Designing a minibinder for an aldehyde-activating protein

The target is an aldehyde-activating protein from Pseudomonadota.

Target sequence: MPIVHCHCQTCRKAHAAPYASTAGVKREHFRWLKGLESLSTYESSPGKLRHFCRHCGSHLVAERIAQPHVIVRVATLDDDPELKPEAHIWVSHDVPWLEYDNVCKYLEWQNNV

Starting binder sequence: QPSSSSNAIVAFITAGGRVVIIIVGRPTREDRRLVRAVRRRAAETGETEEALRRLLLLLLRAQ

The predicted pose of the binder on its target:
């Protein structure tokens, strides 16, 4: 479950933050235990969904419908995952006013090195 | 105890015999009790994700 910081513009705007800290989690390792009636969904592009709580506004998970994993917003975890961020991705969209750590940076996806 | 409606969302991630919980909204005492039961089971067993997943499904039905 590698943690990455995504600076893409839609992450920045959706979360009102300079980047979203995210981790891909296989669907078999992620479960909604309860409260689906409080969950709302926004389709940000065809087949890409963001799930958030309609009562408190917290974004929790994004997914592409056809993918075998979900993308968890790591800042919502109430327990320490005991992992460190491995990369900043989409730094081509980063904000000019933020200085941040020296973890590996990619202009877009990690596979685009 | 009881019967206030919950608007909380609870989710979990399993990894290597551990569970990592997400709680947002306004959890009730019953919600917190459920979370403690999940954490306790994960801590007691260190079991495979399948065994923990089966237990969590049973706890969901018992709500």
């Amino acid at each position: 479950m590698p943690i990455v910081h995504c600076h893409c513009q839609t992450c920045r705007k959706a979360h009102a933050a300079p980047y979203a800290s995210t981790a891909g989690v296989k669907r078999e390792h992620f479960r909604w235990l309860k409260g689906l009636e409080s969950l709302s969904t926004y389709e940000s592009s065809p087949g890409k969904l963001r799930h958030f709580c309609r009562h408190c506004g917290s974004h929790l998970v994004a997914e592409r419908i056809a993918q075998p994993h979900v993308i968890v917003r790591v800042a919502t975890l109430d327990d320490d995952p005991e992992l460190k961020p491995e990369a900043h991705i989409w730094v081509s969209h980063d904000v000019p006013w933020l200085e941040y750590d020296n973890v590996c940076k990619y202009l877009e996806w990690q596979n685009n090195v | 105890q009881p019967s206030s409606s919950s608007n909380a969302i609870v989710a979990f991630i399993t990894a290597g015999g551990r569970v990592v919980i997400i709680i947002v909204g306004r959890p009730t005492r019953e919600d917190r009790r459920l979370v403690r039961a999940v954490r306790r089971r994960a801590a007691e067993t260190g079991e495979t994700e399948e065994a923990l997943r089966r237990l969590l499904l049973l706890l969901l039905r018992a709500q």

All structures and outcomes described here are computed predictions, plausible but untested by experiment.

The first design makes the swaps A8L and R18Y, which are predicted to hurt binding. Binder R18, on the second strand, forms a salt bridge with target E82 and hydrogen bonds to the backbone of D80 and P81. Tyrosine lacks that positive charge, and in a different binding pose it rests against target P81 and L83, while binder L8 meets target D78. The starting binder remains the template, the best design so far and the base for the next swaps.

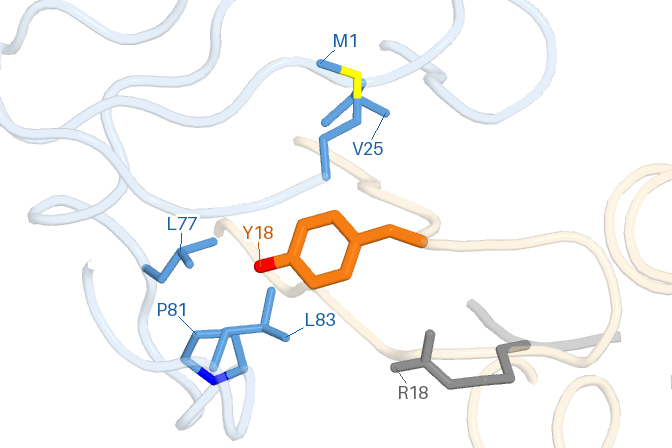
R18Y near target P81 and L83, with the old binder laid onto the new pose, the old side chain gray, the new one orange and target residues blue. Only one of the repeated predictions is pictured each time, with dashes for its possible hydrogen bonds; the description keeps to bonds found in a majority of the models.

With the template as the baseline, V24W, R53E and L60V sharply lower predicted affinity. No reliable binding pose emerges. Binder V24 fits against target C53, C56, S58 and L60, where tryptophan may be too bulky. R53E might have relieved repulsion from target R31, but any such benefit is hidden in this combination.

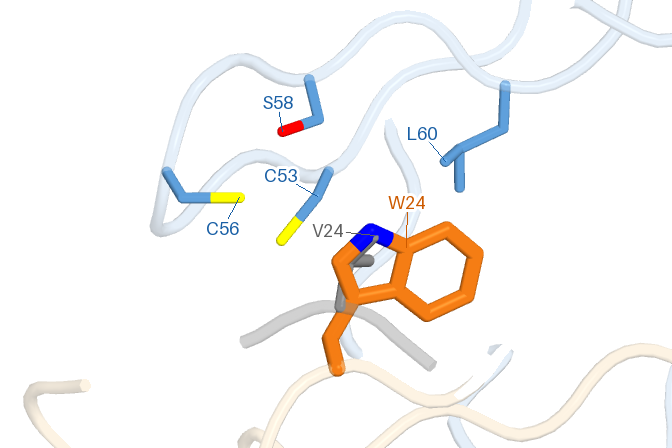
V24W beside target C53, C56, S58 and L60.

Following I13L, T14S and R53N, the target is expected to be bound far worse than by the template. Binder I13, on the first strand, nestles among target M1, V25, F30 and V72, and T14 pairs with the backbone of target H29. Both lose the beta branching that favors strands, a possible cause, though the new complex is too uncertain to inspect.

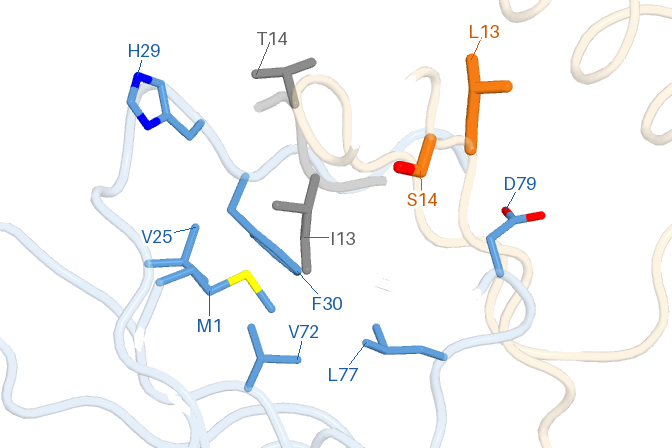
I13L and T14S laid onto the template's pose, near target V25, H29 and F30.

The A8Y, A11W and R53Y form of the binder is predicted to grip the target far less tightly, and finds no settled position. Binder A11 lies against target F30 and W32 in the middle of the paired first strand. A large ring there could keep the backbones apart, although either tyrosine may also contribute.

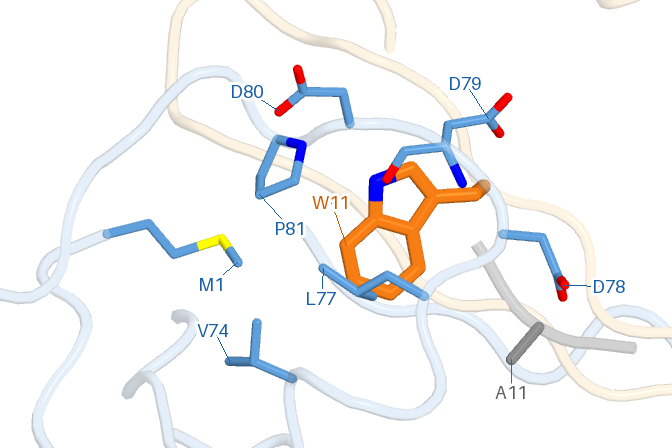
A11W laid onto the template's pose, with target M1, V74 and L77 to P81.

The combination I9L, A11S and F12Y seems, in the model, to hurt binding badly. Its placement is uncertain, so only the old contacts offer clues. Binder I9 fills a largely hydrophobic patch including target W32, L39, C53 and L60, and F12 covers target R31 and L33. Reshaping both while making position 11 polar may be more than a closely fitted strand tolerates.

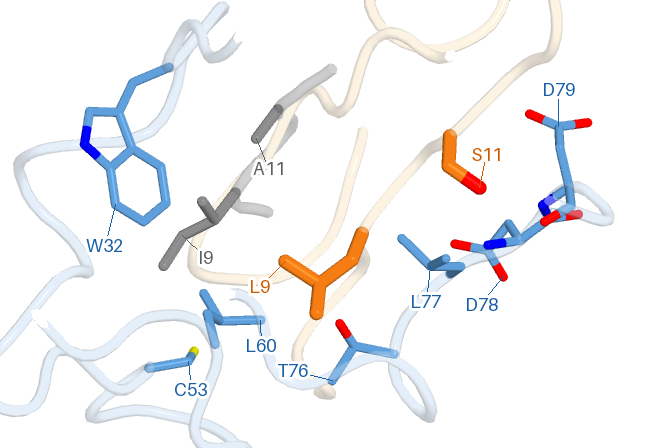
I9L and A11S laid onto the template's pose, with target W32, C53, L60 and L77.

Relative to the template, A11P and R18P lower computed affinity. The binder docks differently: P11 has no lasting target contact, and P18 trades the salt bridge with target E82 for contacts with H29 and L83. Proline lacks an amide hydrogen and restricts the backbone, so it probably disturbs both strands.

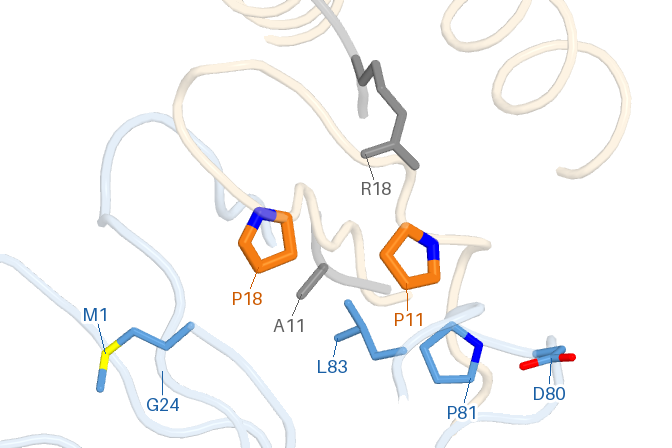
R18P and A11P with target M1, P81 and L83, the old binder laid onto the new pose.

After D31E and L60V, predicted binding is far worse than the template's, with no dependable pose. Binder D31, on the first helix, forms a salt bridge with target K34, while binder L60, on the second, only grazes target L33. Both swaps are conservative, and these contacts do not explain so large a loss.

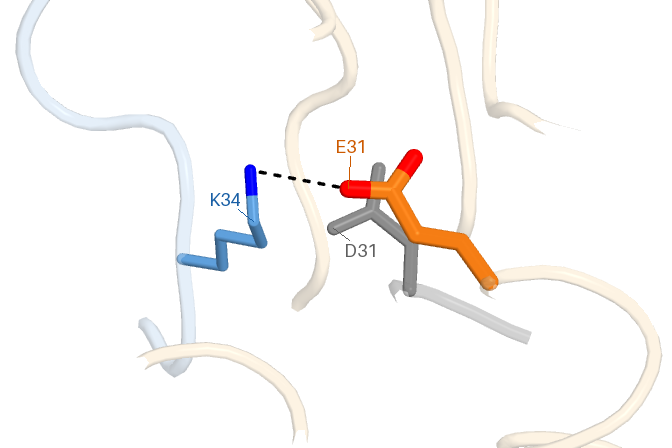
D31E beside target K34.

The T14V and V24A form grips the target more tightly in the model. Binder V14 keeps the backbone pairing with target H29 and now also presses against that residue. The smaller A24 still touches target C53 and L60 but releases C56 and S58. Nearby, binder I13 exchanges target V72 for L77, and binder V20 reaches target P81. Added nonpolar contact or reduced crowding could account for the gain. This design becomes the template.

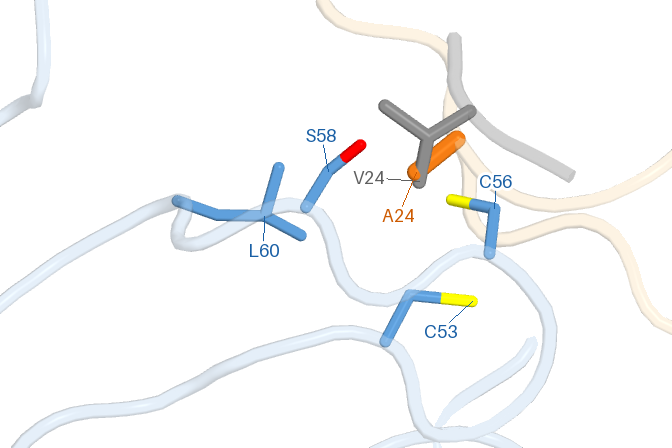
V24A beside target C53, C56, S58 and L60.

Together, F12D, V14T and I23L appear to hurt predicted binding severely. The backbone hydrogen bonds survive, but binder D12 loses phenylalanine's packing against target R31 and forms no salt bridge in return, perhaps because aspartate is too short. Binder L23 also stops leaning on target D78. Binder T14 retains the contacts of V14, so the visible losses lie mainly with the other swaps.

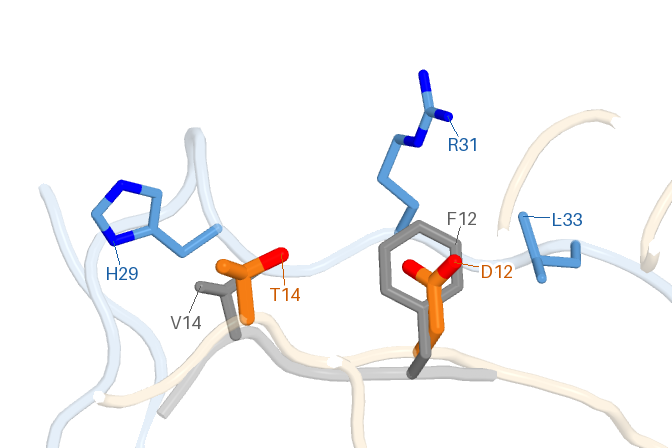
F12D and V14T near target H29, R31 and L33.

Against the template, V10I, F12E and V20L raise predicted affinity. Binder E12 forms a salt bridge with target R31 while still touching L33; glutamate's extra methylene plausibly supplies the reach that aspartate lacks. Binder L20 adds target M1 to its contacts with L77, D79 and P81, and binder I10 preserves valine's hold on target L33 and K34. Their contributions cannot be separated, and all three swaps enter the template.

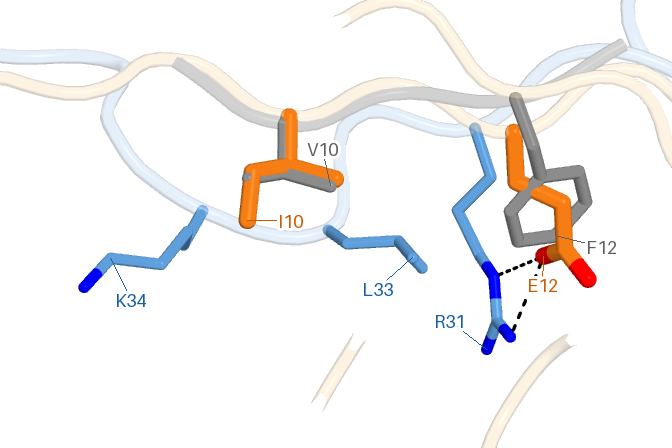
V10I and F12E near target R31, L33 and K34.

Following S5R and R54E, the target is expected to be bound about as well as by the template. Binder position 5 lies in a loop and position 54 in the second helix. Neither touches the target consistently before or after, which probably explains why their charges matter little. The swaps are not kept.

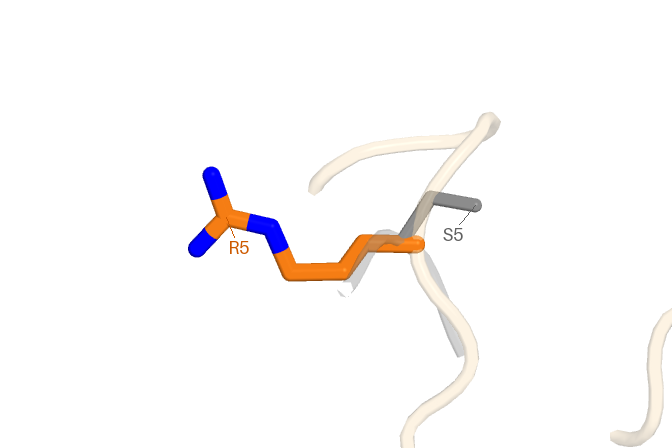
S5R, with no target residue close enough to draw.

The I21Y, L52T and R54E form is modelled as gripping the target less tightly. Binder Y21 keeps the backbone hydrogen bonds to target D78 and D79 and adds contact with L33. However, binder V38 loses target L33, and binder R53 approaches the like-charged target R31. Position 52 never settles against the target, so any harm from threonine would be indirect, perhaps through a less stable helix.

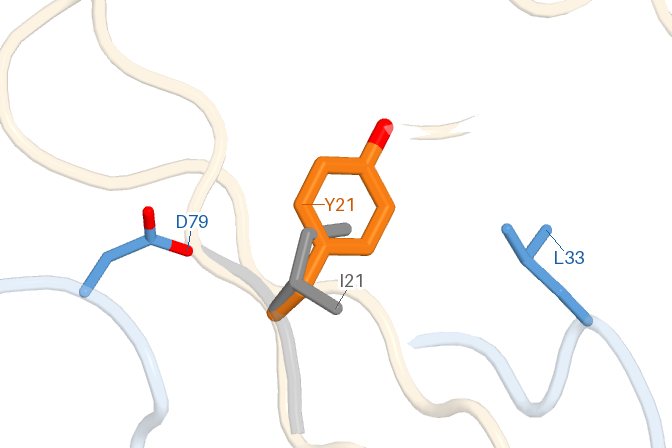
I21Y near target L33 and D79.

The set E12F, V14T and L52A seems to hurt binding in the prediction. Restoring binder F12 sacrifices the salt bridge with target R31, and T14 keeps only its backbone pairing with target H29. Binder E49 gains a hydrogen bond to H29, apparently without making up the difference. Shortening binder L52 may also cost some internal support.

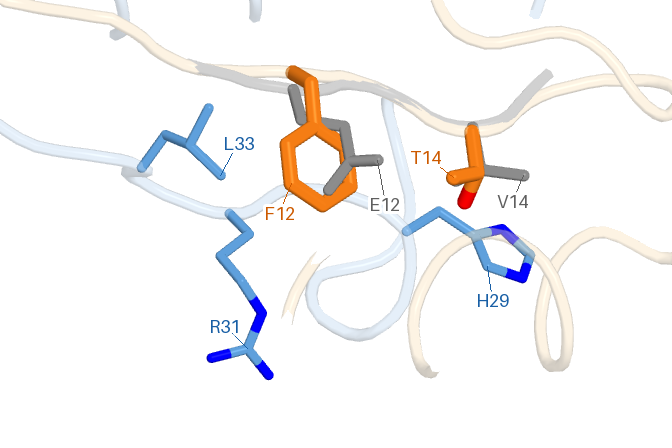
E12F and V14T near target H29, R31 and L33.

With the template as the baseline, V14I, A15P and R18L greatly lower computed affinity, leaving no credible pose. Leucine cannot reproduce binder R18's salt bridge with target E82 or its hydrogen bonds to D80 and P81. Proline at position 15 may also distort the first strand next to its pairing with target H29.

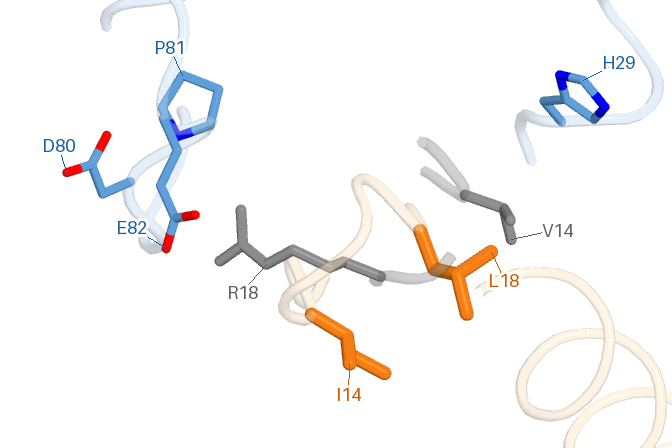
R18L and V14I laid onto the template's pose, near target H29, D80, P81 and E82.

After N7Y, A8D and V19H, the target is predicted to be bound far worse. Binder Y7 stays against target H55 but loses the backbone hydrogen bond to S38, which binder S6 takes over. D8 gains a salt bridge with target K34, and H19, like valine, only brushes target D79. Binder A24 loses target C53, yet these modest changes hardly explain the drop. A new salt bridge does not guarantee improvement.

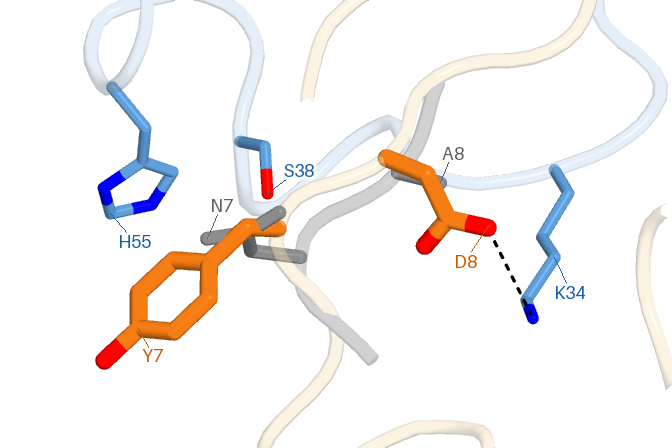
N7Y and A8D near target K34, S38 and H55.

The I21Y, R26K and R54E form is predicted to grip the target more tightly. Binder K26, in a loop, lies against target H55, whereas R26 has no stable contact. Y21 keeps its backbone bonds and E54 stays off the target. Elsewhere, binder A15 meets target M1, and binder R53 settles against target R31 despite their shared charge, while N7 loses its bond to target S38. The earlier design with I21Y and R54E fares worse, so the difference presumably lies in adding K26, retaining L52, or both. All three swaps join the template.

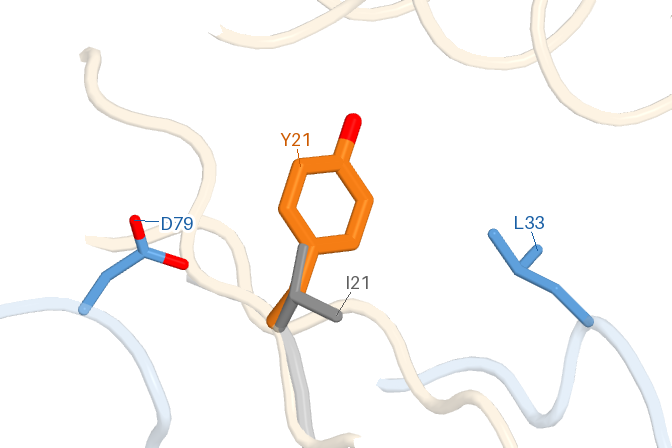
I21Y beside target L33 and D79.

The swaps I9F, A11Q and Q63D appear to hurt modelled binding greatly. No trustworthy pose is found. Binder I9 and A11 both sit against target W32 and its hydrophobic neighbors, so a rigid ring at one and a longer, polar side chain at the other may overfill this surface. Binder Q63, at the end of the chain, only grazes target K34 and seems a less likely cause.

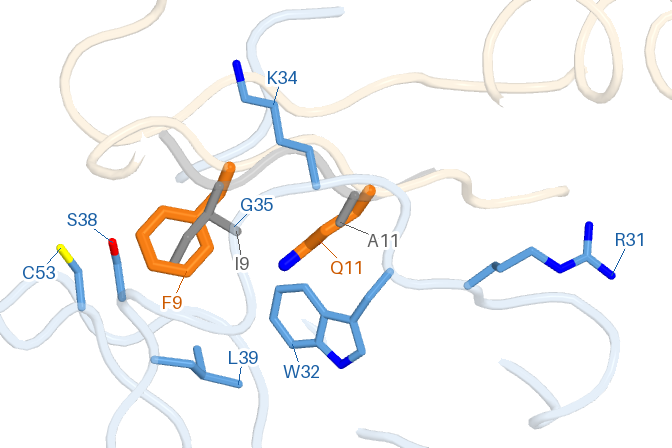
I9F and A11Q near target W32, S38, L39 and C53.

Compared with the template, A8I and Y21S steeply lower predicted affinity. Binder S21 keeps the backbone bonds and adds a hydrogen bond to target D79, while I8 only skims target K34, G35 and S38. But the pose shifts, and binder K26, R53 and L56 lose their packing against target H55, R31 and L33, respectively. These scattered losses probably outweigh the new bond, and the template stands.

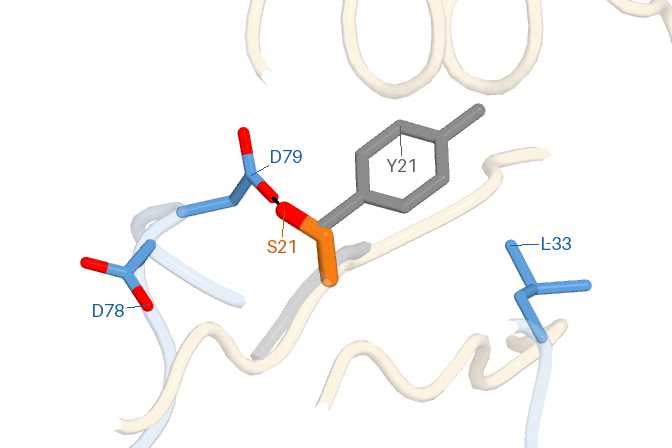
Y21S beside target L33, D78 and D79.

The best design overall carries V10I, F12E, T14V, V20L, I21Y, V24A, R26K and R54E. It is predicted to bind far better than the starting binder, and its interface is modelled with confidence.

Final binder sequence: QPSSSSNAIIAEIVAGGRVLYIIAGKPTREDRRLVRAVRRRAAETGETEEALRELLLLLLRAQ

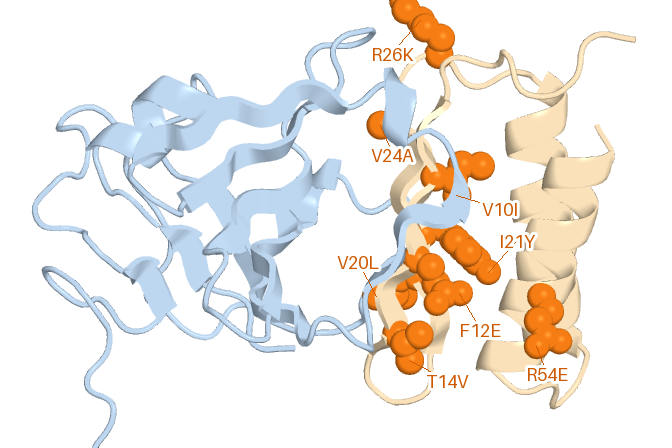
The whole final complex, with the target pale blue, the binder pale orange and the side chains that differ from the start shown as orange spheres.

For this target, the predictions favor a binder anchored by two strands. Binder positions 10, 12 and 14 pair with the target backbone from H29 to K34, while positions 21 and 23 bond to target D78 and D79. Closely fitted nonpolar side chains support this pairing: isoleucine at 9 and 13, alanine at 11 and 24, and aliphatic residues at 10, 14, 20, 22 and 23. Around them, the favored charges complement the target's, with binder E12 facing target R31, R18 facing E82, D31 facing K34 and R39 facing D79. Binder K26 adds contact with target H55, and leucines on the second helix cover target L33 and K34.

The predictions disfavor proline in the strands, bulky replacements at 9, 11 or 24, the loss of arginine at 18, and short polar side chains at 12 or 21. Because every design changes several positions at once, these are patterns across combinations, and no single swap is proven responsible. Keeping the paired strands and their packing intact appears to matter more than adding an isolated hydrogen bond or salt bridge.